The target is Decoration protein.

Target sequence: MNLQPRTQDITVQREFLFQTSGLIHKVGNVTLDASQFTAGVVKAGTVVVEGANGLSTPYNDATFGTEGGQAGTVYVTANDVEIKDGQNVQIGAIEEAFLRADRITNGGANLEANSGYRYKLRG

Starting minibinder sequence: SEKIMELMGMLRSLMRNLRRVLERIRRGEESEEDMRRLRKEARILIGKIIRIIRRIIELMMEMMQ

Predicted starting complex, target first:
Amino acid sequence: MNLQPRTQDITVQREFLFQTSGLIHKVGNVTLDASQFTAGVVKAGTVVVEGANGLSTPYNDATFGTEGGQAGTVYVTANDVEIKDGQNVQIGAIEEAFLRADRITNGGANLEANSGYRYKLRG
Amino acid sequence: SEKIMELMGMLRSLMRNLRRVLERIRRGEESEEDMRRLRKEARILIGKIIRIIRRIIELMMEMMQ
């Protein structure tokens, strides 16, 4: 008989979430384009854009939806993941949430519109 | 052309976002503060969509020259 409790130890996701109510996880993962990220850890709560090629790159609030800028679907990463040179990685993402505007990575004032209000910025 | 195809992809993405925002507005289940934000977001998306459409039209007209 196994009496050991399960341990839930990671709190990083809560730092960028304004609240847990209204949180919906994306079905499936995003694939980060390693060539577009600085090698190292991409923190949970990083805003990315999944392009037509199925790869996600860092979100740019100023150029999203403009000529010469980014197009695609905006997502926020759910967990920390390490990027090594040349190695794309898959990571979970958030489909909808209330986010702390000052705790997400690569956010911006237009994120609500650019995500179709899937993300609601608070704080 | 490749530029026009890129702009059509952007347009599709912006239209999808606008549809989601408009559906939330039509349902009316959001707070009054959130409804104001939704209307603002819709205006931003519409502005971007119009600029992309104008650019597509300009490129198509240049191809006729």

All structures and binding effects described here are computed, not measured.

## Mutant 1: S13H/N17I/K48T

In the starting binder, Ser13 hydrogen-bonds to the backbone of target Gly72, Asn17 to that of Asn114, and Lys48 to Asn114 and the Phe64 backbone. Honestly, the prediction for this mutant looks like a large step backward. It cannot be placed reliably on the target, so contacts cannot explain the loss. The start remains the parent sequence, which only an improved mutant replaces.

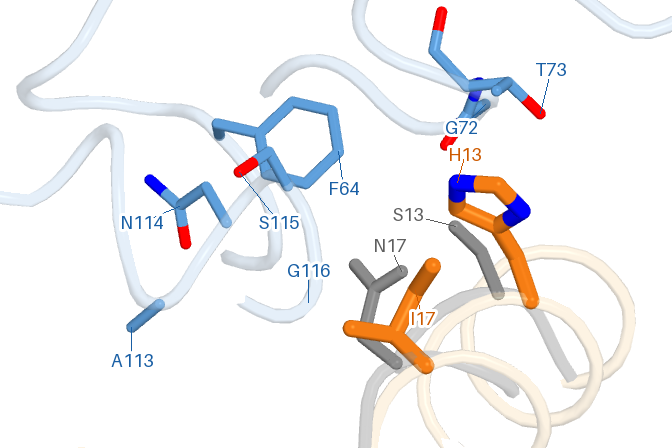
N17I and S13H laid onto the parent's pose near target Gly72, Asn114 and Gly116, with old side chains gray, new ones orange and target residues blue. Only one of the repeated predictions is pictured each time, with dashes for its possible hydrogen bonds; some don't hold up in repeat predictions, and the text doesn't count them.

## Mutant 2: M10W/L14Y/R37Q

Binder Met10 and Leu14 rest on the target loop from Gly65 to Ala71, while binder Arg37 pairs with target Glu112. With these swaps, predicted affinity falls sharply. Again, no dependable pose emerges. The aromatic rings may crowd the loop, but no swap can be singled out.

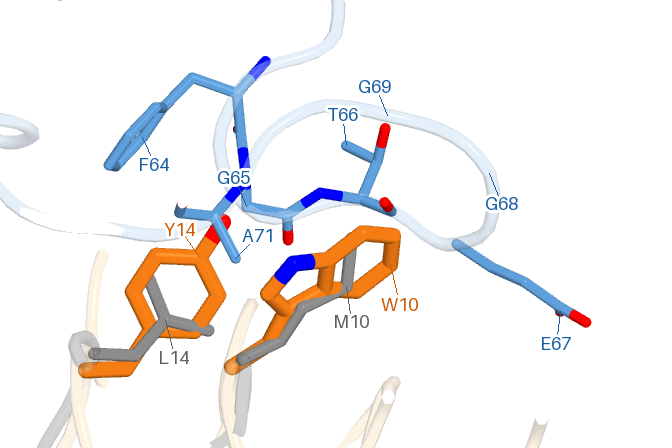
M10W and L14Y laid onto the parent's pose beside target Gly65, Thr66 and Ala71.

## Mutant 3: M10I

Met10, in the binder's first helix, lies against target Thr66, Gly69 and Ala71. For this binder, M10I is predicted to help binding greatly. Ile10 settles against target Gly65, and binder Glu6 and Asn17 gain hydrogen bonds to the target backbone at Gly68 and Gly116. A compact side chain probably seats the helix better than a long nonpolar one. M10I enters the parent sequence.

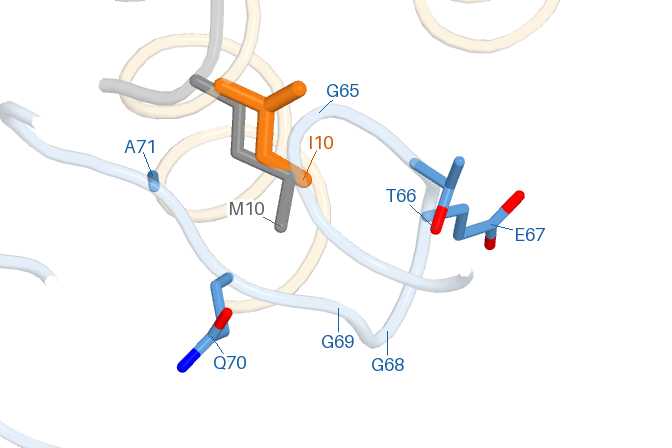
M10I beside the target loop from Gly65 to Ala71.

## Mutant 4: K48R

Lys48, in the binder's second helix, hydrogen-bonds to target Asn114 and the Phe64 backbone. The forecast for K48R on this target: a probable wash. Arginine keeps Asn114 and trades Phe64 for target Asn110, plausibly an even exchange. The parent sequence keeps lysine.

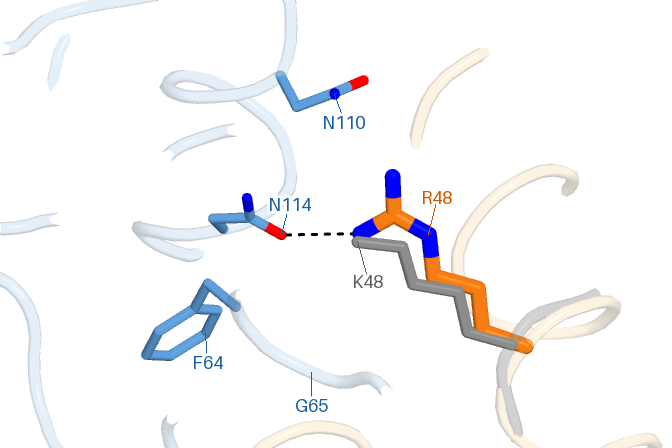
K48R with target Phe64, Asn110 and Asn114.

## Mutant 5: I10Q/E41I

Binder Ile10 touches target Gly65, and binder Glu41 sits against target Ala113, near the similarly charged Glu112. The model suggests that I10Q/E41I leaves affinity higher than before. Gln10 hydrogen-bonds along the target loop's backbone, while Ile41 contacts target Glu112, Ala113 and Tyr117. The gain could come from those bonds, from replacing charge repulsion with nonpolar contact, or both. The pair is carried forward.

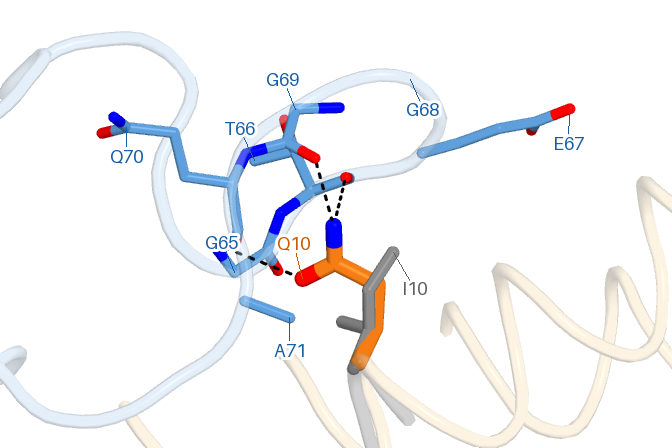
I10Q with target Gly65, Thr66, Gly69 and Gln70.

## Mutant 6: I41M

Binder Ile41 nestles among target Glu112, Ala113 and Tyr117. Modeling suggests that, with I41M, the binder loses affinity. Methionine reaches the same residues, but binder Asp34 loses its salt bridge to target Lys120. Isoleucine's stiffer, beta-branched shape may fit this patch better.

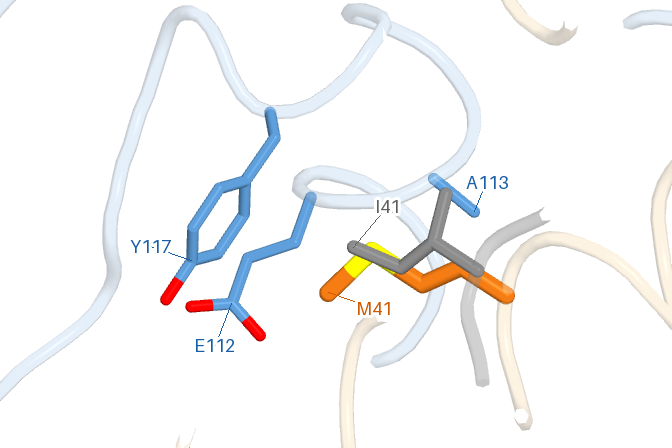
I41M against target Glu112, Ala113 and Tyr117.

## Mutant 7: V21L/R24A/I52V

Binder Val21 touches target Gly116, Arg24 bonds to target Glu96 and the Tyr117 backbone, and Ile52 grazes target Thr66 and Glu67. Frankly, this mutant looks like a major setback in the model. Leu21 adds contact with Tyr117, but Ala24 and Val52 make no lasting contact. Leaving position 24 without a partner is one possible cause.

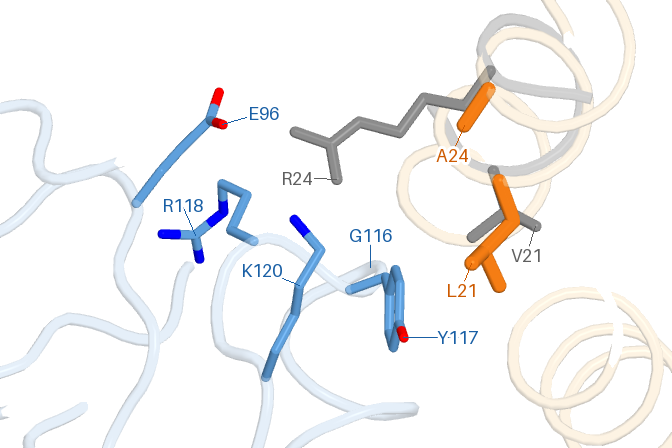
R24A and V21L near target Glu96, Gly116 and Tyr117.

## Mutant 8: L7K/I41L

Binder Leu7 leans on target Glu67, and Ile41 on target Glu112, Ala113 and Tyr117. With L7K/I41L, affinity is expected to drop steeply. Lys7 forms a salt bridge with Glu67, but binder Lys3 loses its own, and binder Glu6 and Gln10 lose bonds to the loop backbone. Leu41 keeps the same neighbors. A disturbed hold on the loop, leucine's different shape, or both may be responsible.

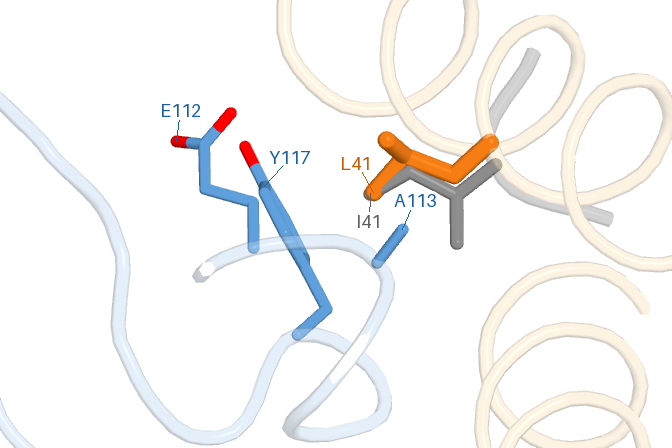
I41L with target Glu112, Ala113 and Tyr117.

## Mutant 9: L7A/S13N

Binder Leu7 covers target Glu67, while Ser13 touches target Ala71 and bonds to the Gly72 backbone. For this binder, L7A/S13N severely hinders predicted binding. Asn13 keeps the bond but not the packing, and Ala7 loses steady contact. Binder Lys3, Glu6 and Gln10 shed the same bonds as in mutant 8, hinting that position 7 supports its neighbors.

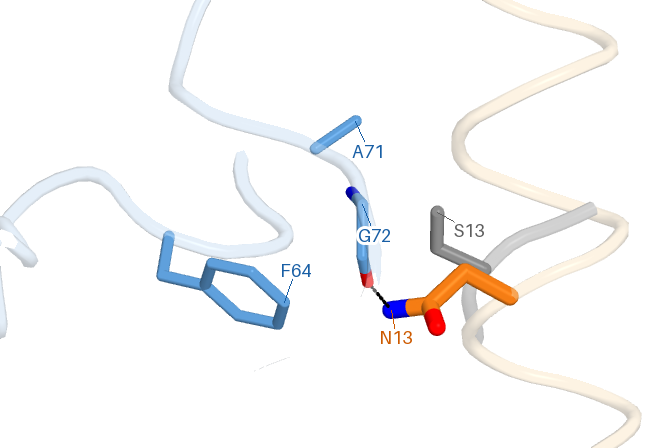
S13N beside target Phe64, Ala71 and Gly72.

## Mutant 10: I41L/K48L

Binder Ile41 occupies the patch around target Ala113, and Lys48 bonds to target Phe64 and Asn114. The computed verdict on I41L/K48L: probable impairment. Leu41 retains the patch, while Leu48, whose side chain cannot hydrogen-bond, disengages. Either the lost bonds or the altered branching at position 41 could account for the result.

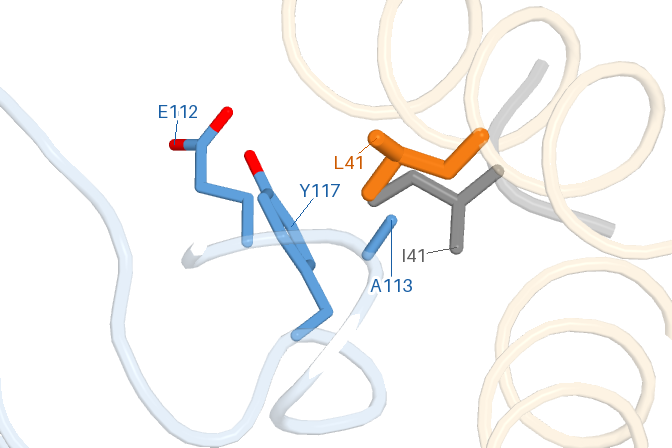
I41L among target Glu112, Ala113 and Tyr117.

## Mutant 11: L14F/R16P/R37F

Binder Leu14 skims target Gly65, Arg16 bonds to target Thr73, and Arg37 engages target Glu112 and Tyr117. The model suggests that these swaps leave affinity lower than before. Phe14 meets target Phe64 and Gly65, and Phe37 stays on Tyr117, but the Thr73 bond and Glu112 salt bridge disappear. Proline tends to disrupt helices, making R16P a suspect, though it is not tested alone.

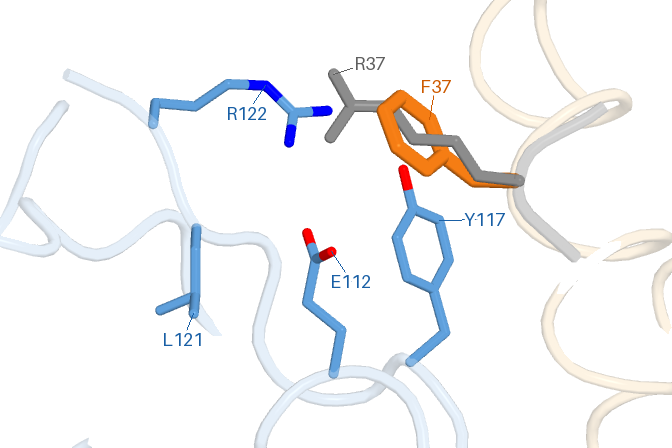
R37F near target Glu112, Tyr117 and Arg122.

## Mutant 12: L38F

Leu38, in the binder's second helix, rests against target Tyr117. Modeling suggests that the binder roughly retains its affinity with L38F. Phenylalanine meets the same tyrosine, while binder Arg24 and Glu30 lose polar contacts. The larger ring seems tolerated without offering a net benefit.

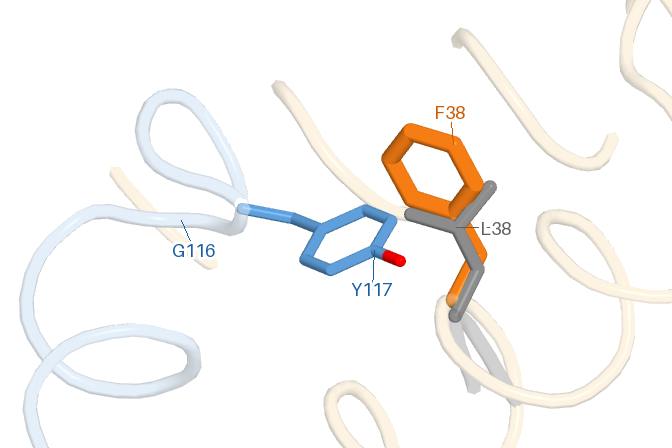
L38F beside target Gly116 and Tyr117.

## Mutant 13: L14E

Leu14, in the binder's first helix, only brushes target Gly65. Honestly, L14E looks like a big step backward in the predictions. Glu14 makes only marginal contact, and binder Gln10 loses its bonds to the backbone of target Gly65 and Gln70. An unpaired charge near target Phe64 is probably costly to shield from water and may unsettle the loop contacts.

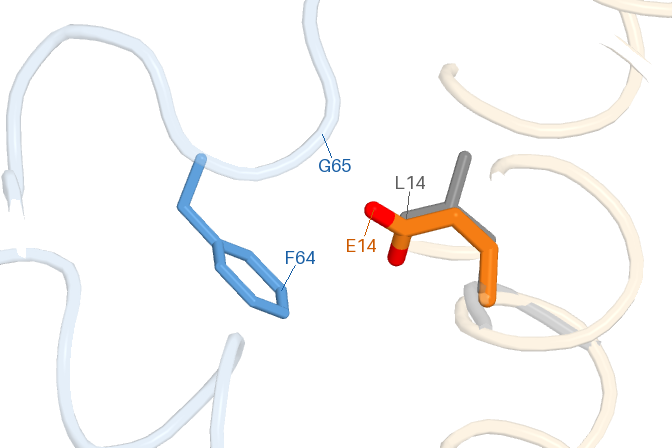
L14E near target Phe64 and Gly65.

## Mutant 14: R37A

Binder Arg37 forms a salt bridge with target Glu112 and touches Tyr117, but also lies near target Arg122. With R37A, affinity is expected to stay about level. Alanine still touches Tyr117. Relief of the arginine–arginine repulsion may offset the lost salt bridges, which include that between binder Asp34 and Arg122.

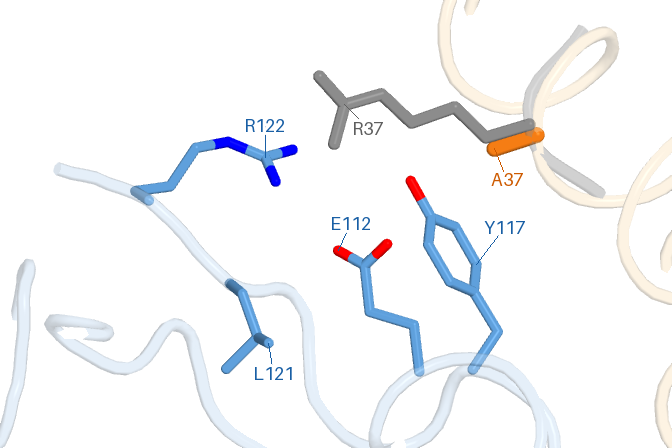
R37A with target Glu112, Tyr117 and Arg122.

## Mutant 15: S13A/E30D/K48R

Binder Ser13 bonds to the target's Gly72 backbone, loop residue Glu30 pairs with target Lys120, and Lys48 bonds to target Phe64 and Asn114. For this binder, the combination is predicted to hinder binding. Ala13 loses the hydrogen bond, the shorter Asp30 scarcely reaches Lys120, and Arg48 keeps Asn114. Since K48R alone is neutral in an earlier parent, the other swaps are likelier causes.

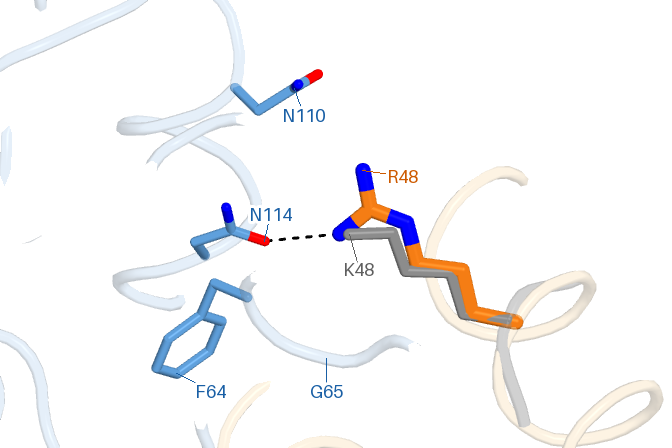
K48R near target Phe64, Asn110 and Asn114.

## Mutant 16: K3H

Lys3, near the binder's N-terminus, forms a salt bridge with target Glu67. The prediction for K3H: probably little change. Histidine hydrogen-bonds to the same glutamate, apparently an adequate substitute.

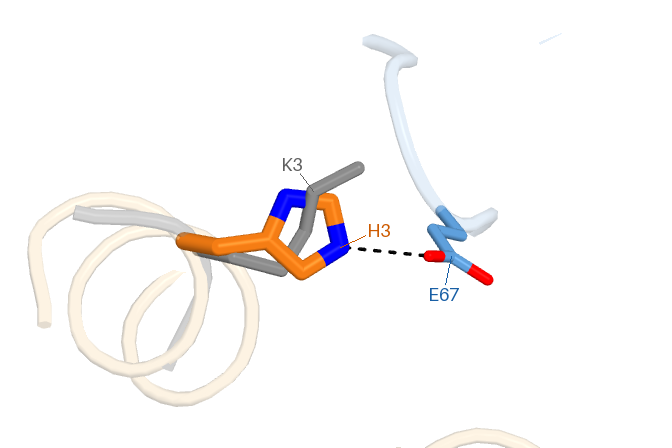
K3H beside target Glu67.

## Mutant 17: Q10I/S13T/R24L

Binder Gln10 bonds along the target loop's backbone, Ser13 meets target Ala71 and Gly72, and Arg24 pairs with target Glu96 while lying near Lys120. The model suggests that this mutant has higher affinity than the parent sequence. Ile10 rests on target Gly65 and Thr66, Thr13 keeps the Gly72 bond and adds target Phe64, and Leu24 lies against target Tyr117. Binder Arg20 also gains bonds to the target backbone. Added nonpolar contact and reduced repulsion may outweigh the lost polar bonds, though no swap is isolated. All three enter the parent sequence.

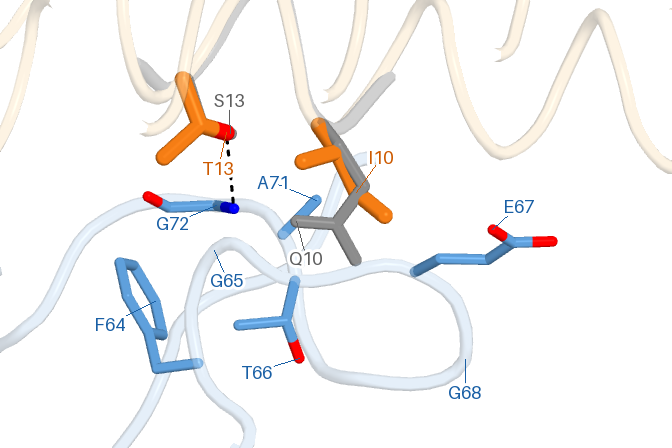
Q10I and S13T with target Phe64, Gly65, Thr66 and Gly72.

## Mutant 18: E6K/L45Y

Binder Glu6 bonds to the target's Gly68 backbone, and Leu45 just reaches target Ala113. Modeling suggests that affinity is essentially unchanged with E6K/L45Y. Lys6 disengages, while Tyr45 presses against Ala113 and bonds to target Asn114. The loss and gain may cancel.

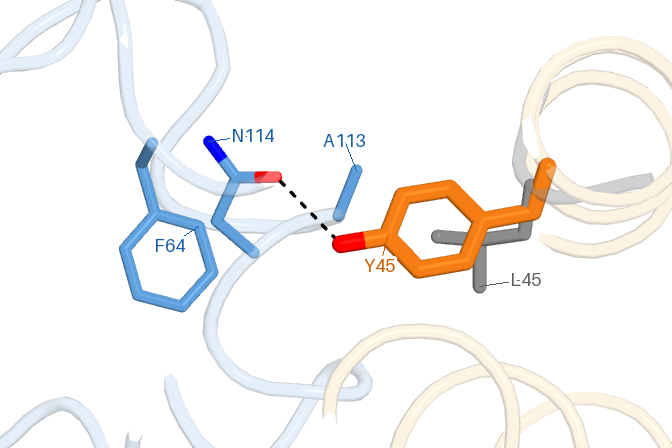
L45Y near target Phe64, Ala113 and Asn114.

## Mutant 19: L7V/I10V

Binder Leu7 touches target Glu67, and Ile10 touches target Gly65 and Thr66. In the model, this mutant honestly looks like a wash. The valines preserve those contacts, suggesting that slightly smaller branched side chains suffice. Neither swap is carried forward.

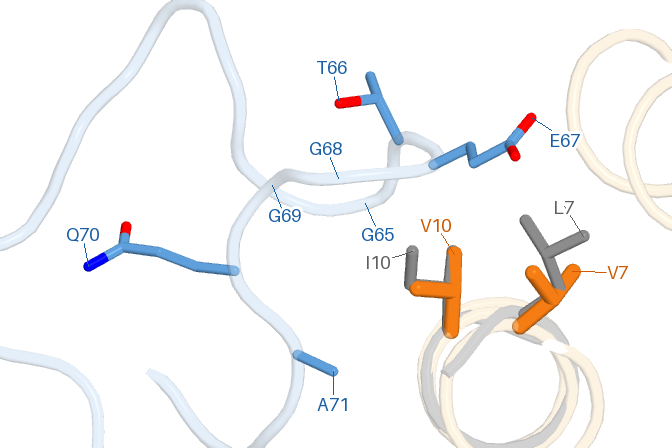
I10V and L7V beside target Gly65, Thr66 and Glu67.

## What the target wants

Mutant 17 is the best design in the series. It differs from the start by M10I/S13T/R24L/E41I and is predicted to bind far better, with a confidently modeled interface.

Final sequence: SEKIMELMGILRTLMRNLRRVLELIRRGEESEEDMRRLRKIARILIGKIIRIIRRIIELMMEMMQ

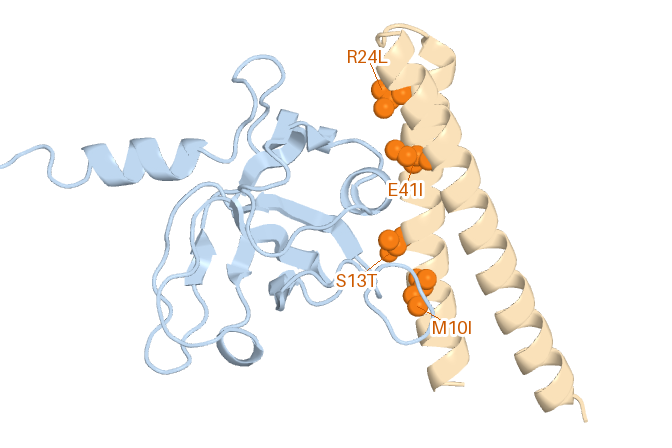
The final complex, with the target pale blue, the binder pale orange and the side chains that differ from the start as orange spheres.

Along the target's Phe64–Gly72 stretch, the predictions favor branched nonpolar side chains at binder positions 7 and 10: leucine and isoleucine, or valine at both. Glutamine also appears workable at 10, where it bonds to the loop backbone. Position 13 seems to suit a small hydroxyl side chain that reaches target Gly72, with threonine in the best design.

Around target Ala113 and Tyr117, the predictions favor isoleucine at binder position 41, accompanied by nonpolar residues at 21, 24 and 38. The best design also keeps binder Arg16, Asn17 and Arg20 bonded to the target backbone. Binder Arg20, Glu30, Asp34 and Arg55 form salt bridges with target Glu96, Lys120, Arg122 and Glu67, respectively, though these pairs are not tested singly. Binder positions 3, 37, 38 and 48 each tolerate a lone swap.

The predictions argue most directly against glutamate at binder position 14 and methionine at 41. With less certainty, because the swaps come in groups, they also disfavor alanine or lysine at 7, bulky aromatics at 10 and 14, proline at 16, alanine at 24, leucine at 41 and loss of the hydroxyl at 13.